Researcher: The surface this binder covers is mostly greasy. It centres on one strand of the target, a thioesterase II family protein from Streptomyces, with helices on either side and some tryptophan, histidine and arginine around the rim. These are the two chains.

Target: MTRYLRRGGPRHDGRLRMFCFPYAGGGASAYAGWQRWLGTGIEVLPVQLPGREGRMTEPRFTDLPALVADLDRELGEELDHPHVLFGHSMGALIAFALAQHRRARGERLPLALLLGAHHGRGHV

Starting binder: MKIELLKESENYVVEKPSKSNDFVFVFDKKELSEEEAISLIIKVAKAKEKDPKFSKSKINSAEELEELLFELIEKE

Predicted complex (target, then binder):
Amino acid sequence: MTRYLRRGGPRHDGRLRMFCFPYAGGGASAYAGWQRWLGTGIEVLPVQLPGREGRMTEPRFTDLPALVADLDRELGEELDHPHVLFGHSMGALIAFALAQHRRARGERLPLALLLGAHHGRGHV
Amino acid sequence: MKIELLKESENYVVEKPSKSNDFVFVFDKKELSEEEAISLIIKVAKAKEKDPKFSKSKINSAEELEELLFELIEKE
């Protein structure tokens, strides 16, 4: 059991898995209710990062490659099953970098990347 | 909802909903049919649209995300 996922997930019932990465100010709870909205055909698995919510006492990563390496180490077994990665804002960068990290290592890739970004040509 | 094709390679397709400026979908053509991918992208886009937490979220740069997506495809 990894600290990146809630207790009880994944359910190992053959469903496609959707790992959801939070935006910078959020935690896994940002995806509360998504399982209901997306239905029963996909298992929604919100990811909890260090420095958020129940992991508030753990230091945040300040280096994206380091975070991605830790995610791959801790979630790798669960990512070896059919899955998709979802991320919004910072979470999109994490999802993309994780897929790229796994591709470079010859590991299983997600079937899809679902990446949300705020529309805007400037910063902030 | 209409889906706009952004890029297609031997193994991957990059698409987005036409009126959604902040949502891109990349999928493995061999593992996921286009119909299944479109259904999933629509469901996720609607969930995101209905959730006030995501309607107020901020991102550093949409251009940065697009560049990262195309780097993934170019390595193919």

Researcher: How does the starting binder sit on that surface?

Modeller: Its strand 3 pairs, backbone to backbone, with the target strand running from Leu111 to Ala117, and phenylalanines at 23, 25 and 27 rest against that strand and its neighbours. Helix 1 lies near the target's Trp34 and Trp37, the loop after it places Phe54 among Tyr23, Tyr31, Trp34 and His88, and helix 2 covers Phe96. All of this is computed, not measured: the structures are predictions, and every verdict on binding comes from how a structure prediction model rates the interface. The starting design is the first incumbent.

Researcher: Begin with helix 1. What does K43V do?

Modeller: It ranks far lower than the incumbent, which stays in place. The binder's Lys43 lies along the target's Leu38. With valine there, the model no longer settles on a trustworthy way of docking. Valine is much shorter, so it probably reaches Leu38 less well.

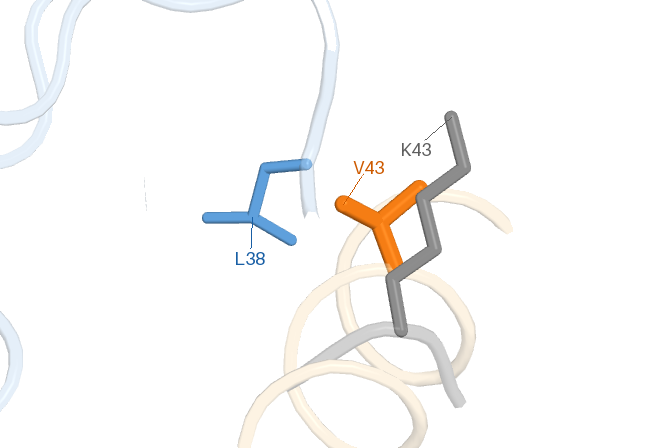
K43V beside the target's Leu38, with the old side chain in gray, the new one in orange and the target in blue. In every panel, a dashed line is a polar contact in that particular model; only those that persist from model to model count as bonds in the text.

Researcher: Next, the loop after helix 1. How does F54W fare?

Modeller: This change ranks worse, though not by the widest margin, and the incumbent is kept. Phe54 nestles among the target's Tyr23, Ala30, Tyr31, Trp34 and His88. Tryptophan is also aromatic, yet the prediction loses its confident placement. The likeliest reason is size: the larger ring system may not fit where phenylalanine does.

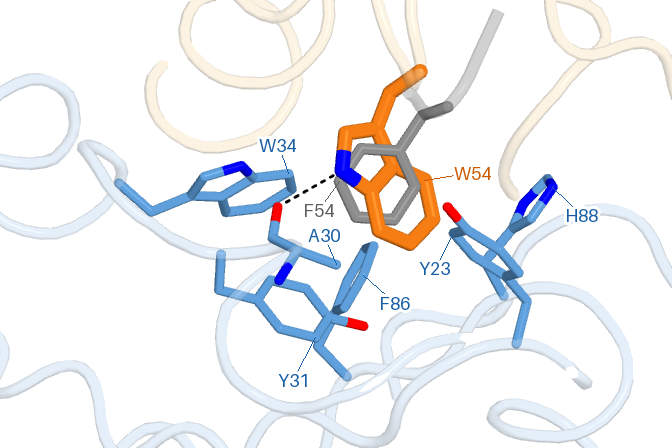
F54W among the target's Tyr23, Ala30, Tyr31, Trp34, Phe86 and His88.

Researcher: In the loop that follows strand 3, what happens with E31V?

Modeller: The modelled interaction becomes far weaker, so Glu31 remains. In the incumbent it touches the target's Leu111. The valine version gives no dependable arrangement to compare. Valine is shorter and has no charge, and either loss could matter; the contacts don't say which.

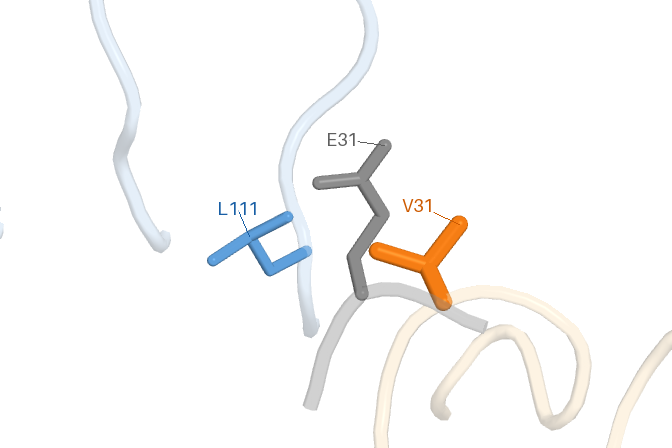
E31V near the target's Leu111.

Researcher: And F27V, on strand 3?

Modeller: F27V is expected to be a much weaker binder, and the incumbent holds. Phe27 covers the target's Ala112. With valine, the model cannot commit to a bound pose. Valine is still greasy but smaller and not aromatic, so it probably covers less of this surface.

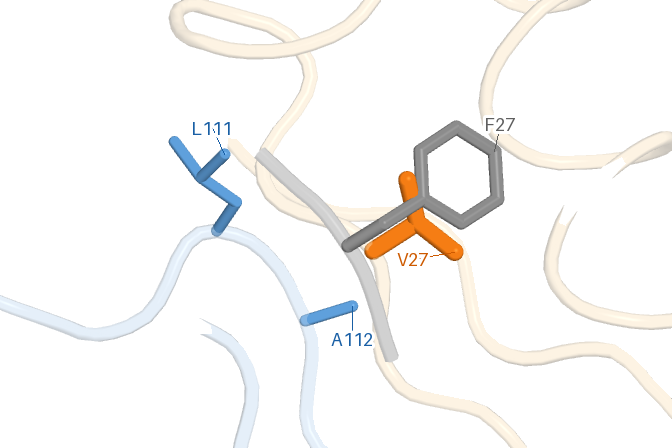
F27V beside the target's Leu111 and Ala112.

Researcher: One residue further on is D28A. What is the result?

Modeller: Far lower in the ranking; Asp28 stays. It pairs with the target's Leu111 through a backbone-to-backbone hydrogen bond and also packs against that residue. Alanine has a backbone too, so the change does not remove that bond directly, yet the predicted docking becomes unreliable. The loss of the acidic side chain is the probable cause.

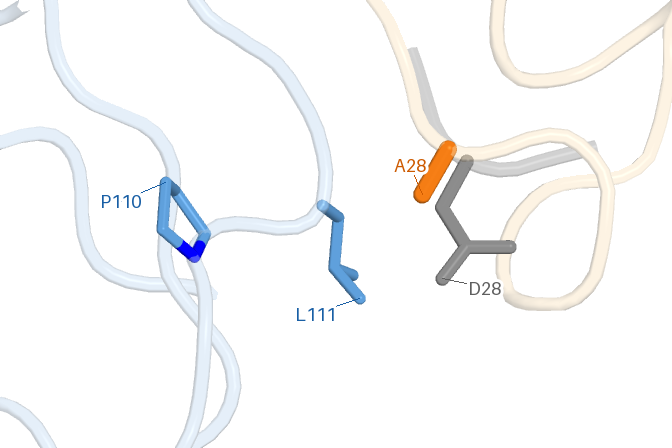
D28A next to the target's Pro110 and Leu111.

Researcher: What about F25K, in the middle of the same strand?

Modeller: It ranks far worse, and the incumbent is unchanged. Phe25 packs against the target's Ala112 and Leu114. Lysine there leaves the model without a convincing complex. A positive charge facing such greasy neighbours is presumably a poor match.

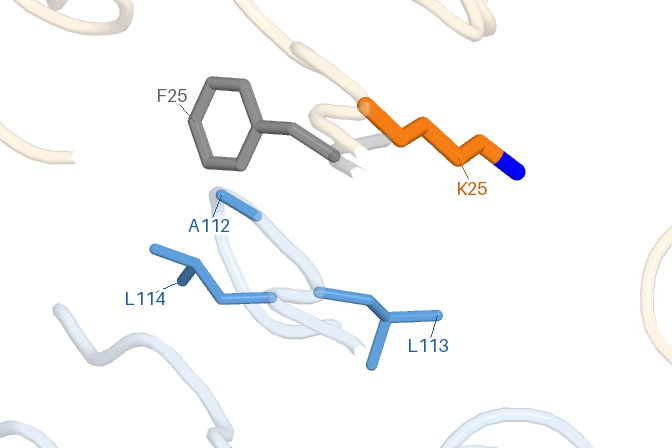
F25K, laid onto the earlier design's pose, with the target's Ala112, Leu113 and Leu114.

Researcher: At the start of that strand, how does D22W do?

Modeller: Much worse: the modelled interaction weakens sharply, and Asp22 is retained. Its backbone bonds to the backbone of the target's Ala117, and it also packs there. The tryptophan version has no well-defined docking. Tryptophan is far bulkier and uncharged, and either difference might be to blame.

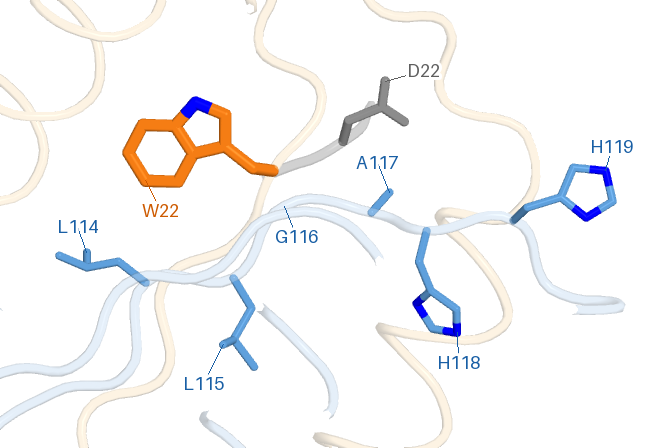
D22W with the target's Leu114, Leu115, Gly116, Ala117, His118 and His119.

Researcher: Back to helix 1, then. What does A47G bring?

Modeller: A far lower rank, so the incumbent stands. Ala47 is small, but it packs against both Trp34 and Trp37 of the target. Once it is glycine, the prediction cannot place the binder with confidence. Glycine has no side chain to offer the two tryptophans, which may be why.

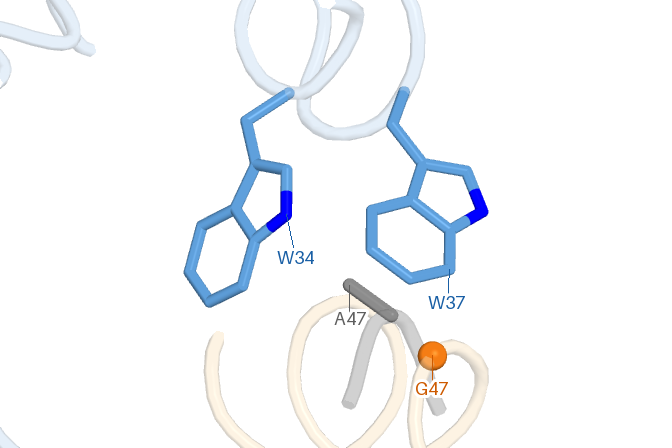
A47G facing the target's Trp34 and Trp37.

Researcher: V44L is on the same helix. Where does it land?

Modeller: Far below the incumbent, which keeps Val44. That residue touches the target's Met18, Trp34, Phe86 and Leu114. Leucine is just as greasy, but the docked arrangement is lost to the model. The added bulk is the natural suspect, as the space may already be filled.

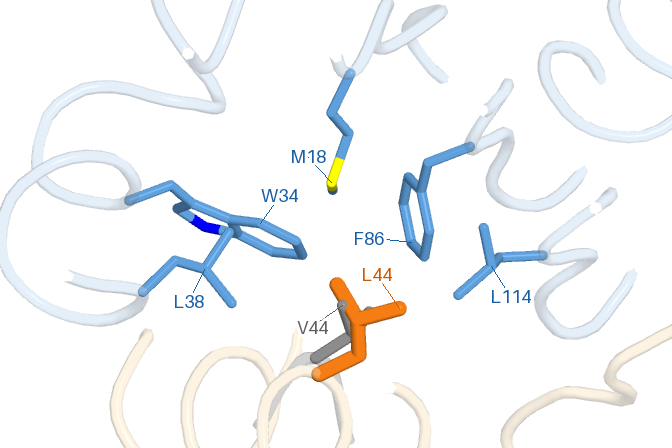
V44L among the target's Met18, Trp34, Leu38, Phe86 and Leu114.

Researcher: Returning to strand 3, what is the verdict on F23K?

Modeller: It is expected to be a far weaker binder, and the incumbent remains the starting design. Phe23 packs against the target's Phe86, Leu114 and Leu115. With lysine, no reliable complex is predicted. Losing the large aromatic ring from this greasy patch is a reasonable explanation.

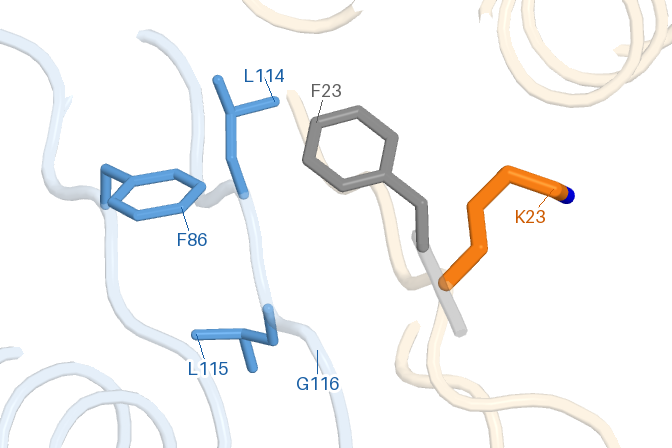
F23K near the target's Phe86, Leu114, Leu115 and Gly116.

Researcher: Now the loop just before helix 2. What does K58N do?

Modeller: It ranks far higher and becomes the new incumbent, so Asn58 is carried forward. Neither lysine nor asparagine has a steady contact with the target. Elsewhere, Val26 now packs on the target's Leu113 and Leu32 on Leu111, while the side chain of Lys53 hydrogen-bonds to the backbone of Ala30. In exchange, Val44 no longer packs on Trp34 and Lys48 loses its hydrogen bond to His88. These shifts accompany the gain, but they don't show how position 58 produces it.

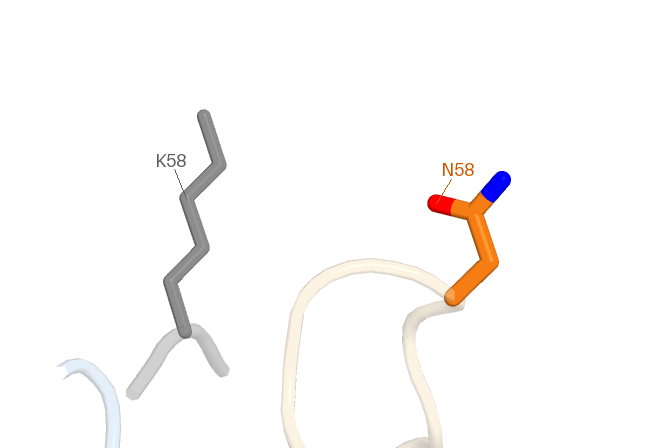
K58N with the old binder laid onto the new pose; no target residue is close enough to be drawn.

Researcher: With Asn58 in place, what happens to F23I?

Modeller: It ranks far worse than the new incumbent, and Phe23 stays. The binder shifts on the target: the backbone bonds to Leu115, Leu113 and Leu111 now come from positions 23, 25 and 27 instead of 24, 26 and 28. Position 23 gives up its packing on Phe86 and Leu114, and Asp22 its bond to Ala117. Isoleucine is greasy but has no ring, so together with F23K this suggests that the aromatic side chain itself matters.

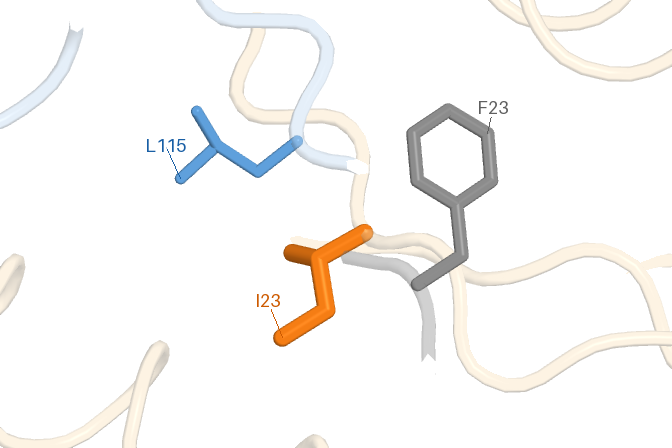
F23I with the old binder laid onto the new pose, beside the target's Leu115.

Researcher: How about S20E, in the loop ahead of strand 3?

Modeller: The modelled interaction gets much weaker, so Ser20 is kept. Neither side chain has a steady contact with the target. Phe23 stops packing on Leu115 and Asn60 on Ala117, while Phe25 gains packing on Ala112. That modest reshuffle does not account for so large a drop.

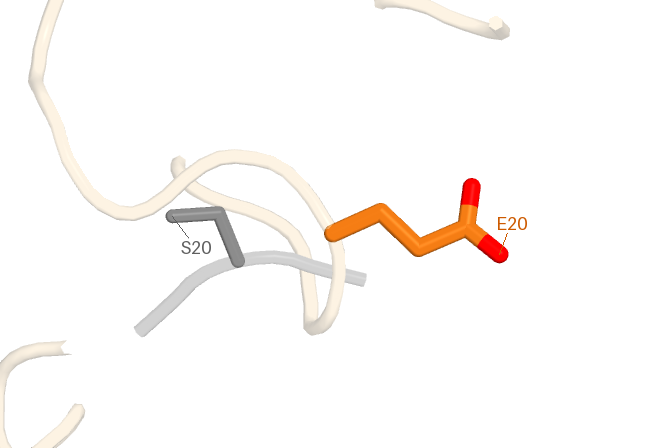
S20E with the old binder laid onto the new pose; no target residue is close enough to be drawn.

Researcher: Position 22 comes up again with D22K. Does lysine behave differently from tryptophan?

Modeller: In rank, no: this change also falls far below the incumbent. Unlike the tryptophan version, it keeps a defined pose, and the backbone bond to the target's Ala117 survives. The listed contacts therefore don't explain the loss. Both replacements remove the negative charge, so that charge may be what suits this spot.

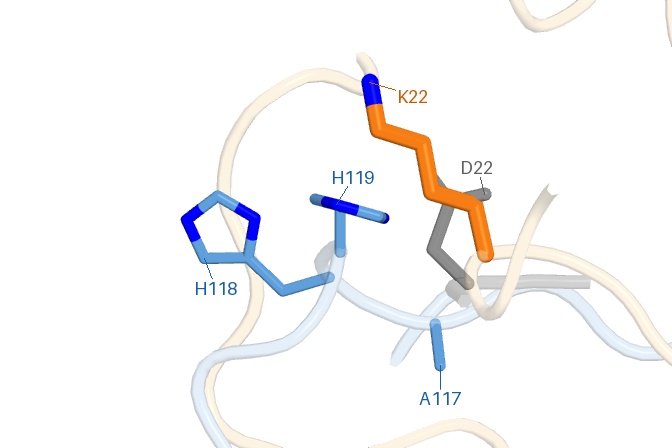
D22K near the target's Ala117, His118 and His119.

Researcher: D51E keeps the charge, in the loop after helix 1. What does it do?

Modeller: It ranks worse, by a plain rather than a large margin, and Asp51 stays. Asp51 hydrogen-bonds to the target's Trp34. Glutamate loses that bond and only grazes Ala30, while Lys53 gives up both its hydrogen bond and its packing there. Lys43 and Val44 gain packing on Leu38 and Trp34, without making up the difference. With the charge unchanged, the longer side chain is the likely problem.

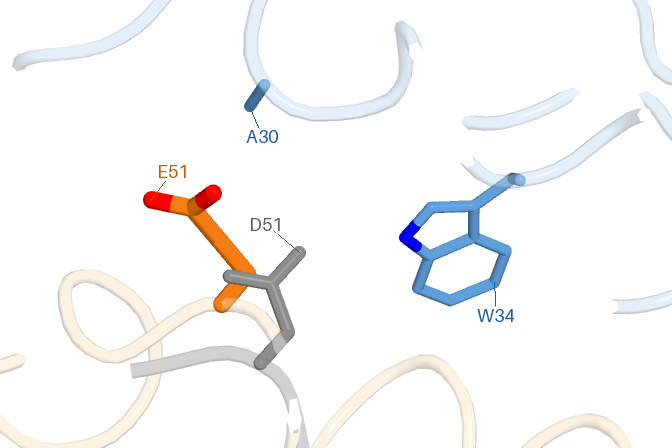
D51E with the target's Ala30 and Trp34.

Researcher: And L32Y, in the loop after strand 3?

Modeller: L32Y is predicted to bind far less strongly, so the incumbent is unchanged. Here the new residue makes more contacts of its own: leucine packs on the target's Leu111, tyrosine on Leu16, Leu111 and Ala112. The cost appears elsewhere, as Asp22 loses its backbone bond to Ala117, Phe23 its packing on Leu115 and Val26 its packing on Leu113. Tyrosine's extra bulk may disturb the strand beside it.

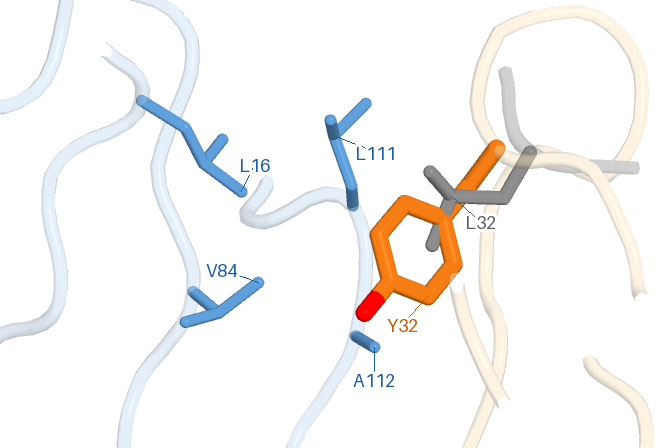
L32Y among the target's Leu16, Val84, Leu111 and Ala112.

Researcher: What about K48L, on helix 1?

Modeller: It ranks far lower, and Lys48 remains. In the incumbent this lysine makes only light contact with the target's Trp34, His88 and Gly116, yet the leucine version has no dependable pose. Such slight contacts don't explain a loss of this size. The missing positive charge is one possibility.

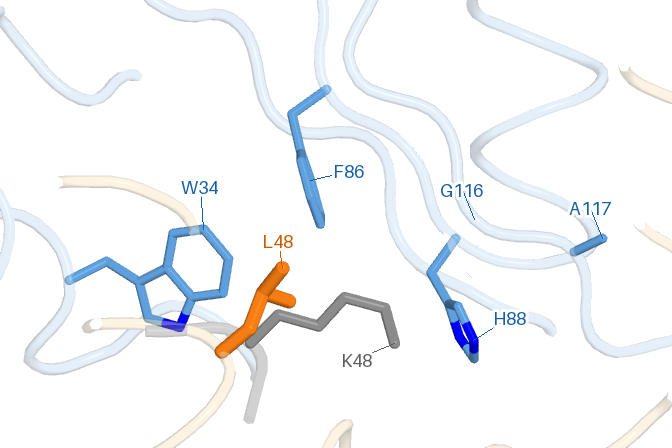
K48L beside the target's Trp34, Phe86, His88, Gly116 and Ala117.

Researcher: On helix 2, how does L72Y compare?

Modeller: It ranks better, a plain gain, and replaces the incumbent. Leu72 packs on the target's Phe96 and Gln100, and its backbone hydrogen-bonds to Arg103. Tyrosine keeps all of that and adds packing on Ala99, Arg103 and Leu113, while Asn60 loses its contact with Ala117. The larger aromatic side chain probably covers more of this patch.

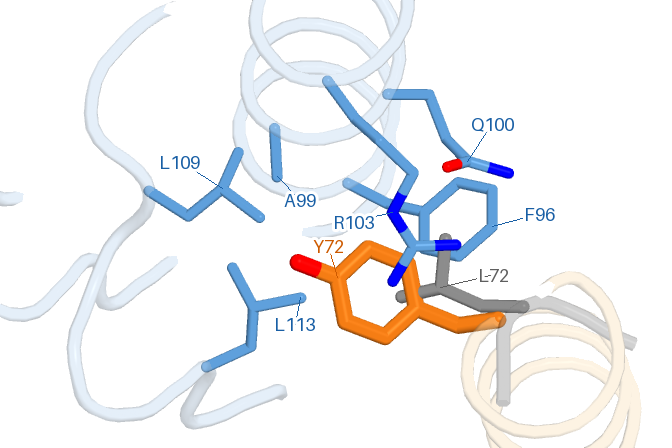
L72Y among the target's Phe96, Ala99, Gln100, Arg103, Leu109 and Leu113.

Researcher: Which design ends up on top, then?

Modeller: The one carrying both K58N and L72Y. It ranks far better than the starting binder, and its interface is predicted with confidence.

Final design: MKIELLKESENYVVEKPSKSNDFVFVFDKKELSEEEAISLIIKVAKAKEKDPKFSKSNINSAEELEELLFEYIEKE

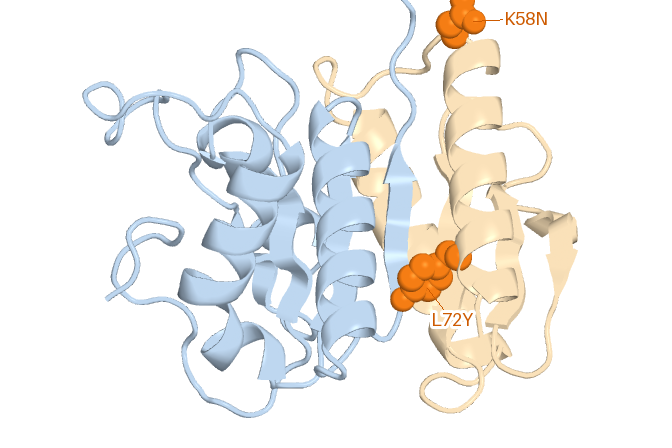
The whole final complex, with the target in pale blue, the binder in pale orange and the side chains that differ from the start as orange spheres.

Researcher: What does this target want from a binder?

Modeller: The predictions favor a strand that pairs with the target's Leu111 to Ala117 and keeps phenylalanine at 23, 25 and 27. At 23, both lysine and isoleucine fail, so a greasy side chain alone is not enough. At 27, valine falls short; at 25, only a lysine has been tried, so the case there is simply against charge. Aspartate is favored at 22 and 28, and glutamate at 31, though the reasons are less certain.

On helix 1, small side chains suit the crowded positions: valine rather than leucine at 44, alanine rather than glycine at 47. Lysine is preferred over valine at 43 and over leucine at 48. In the next loop, Asp51 and Phe54 each do better than a slightly larger relative. On helix 2, tyrosine at 72 makes good use of the surface around Phe96 and Arg103.

What to avoid is charge against the greasy strand, extra bulk where the fit is already close, and trimming side chains that cover the target. More contact at one position is no guarantee either, as L32Y shows. Positions 20 and 58 also matter without steadily touching the target: serine is favored over glutamate at 20 and asparagine over lysine at 58, for reasons the contacts leave open.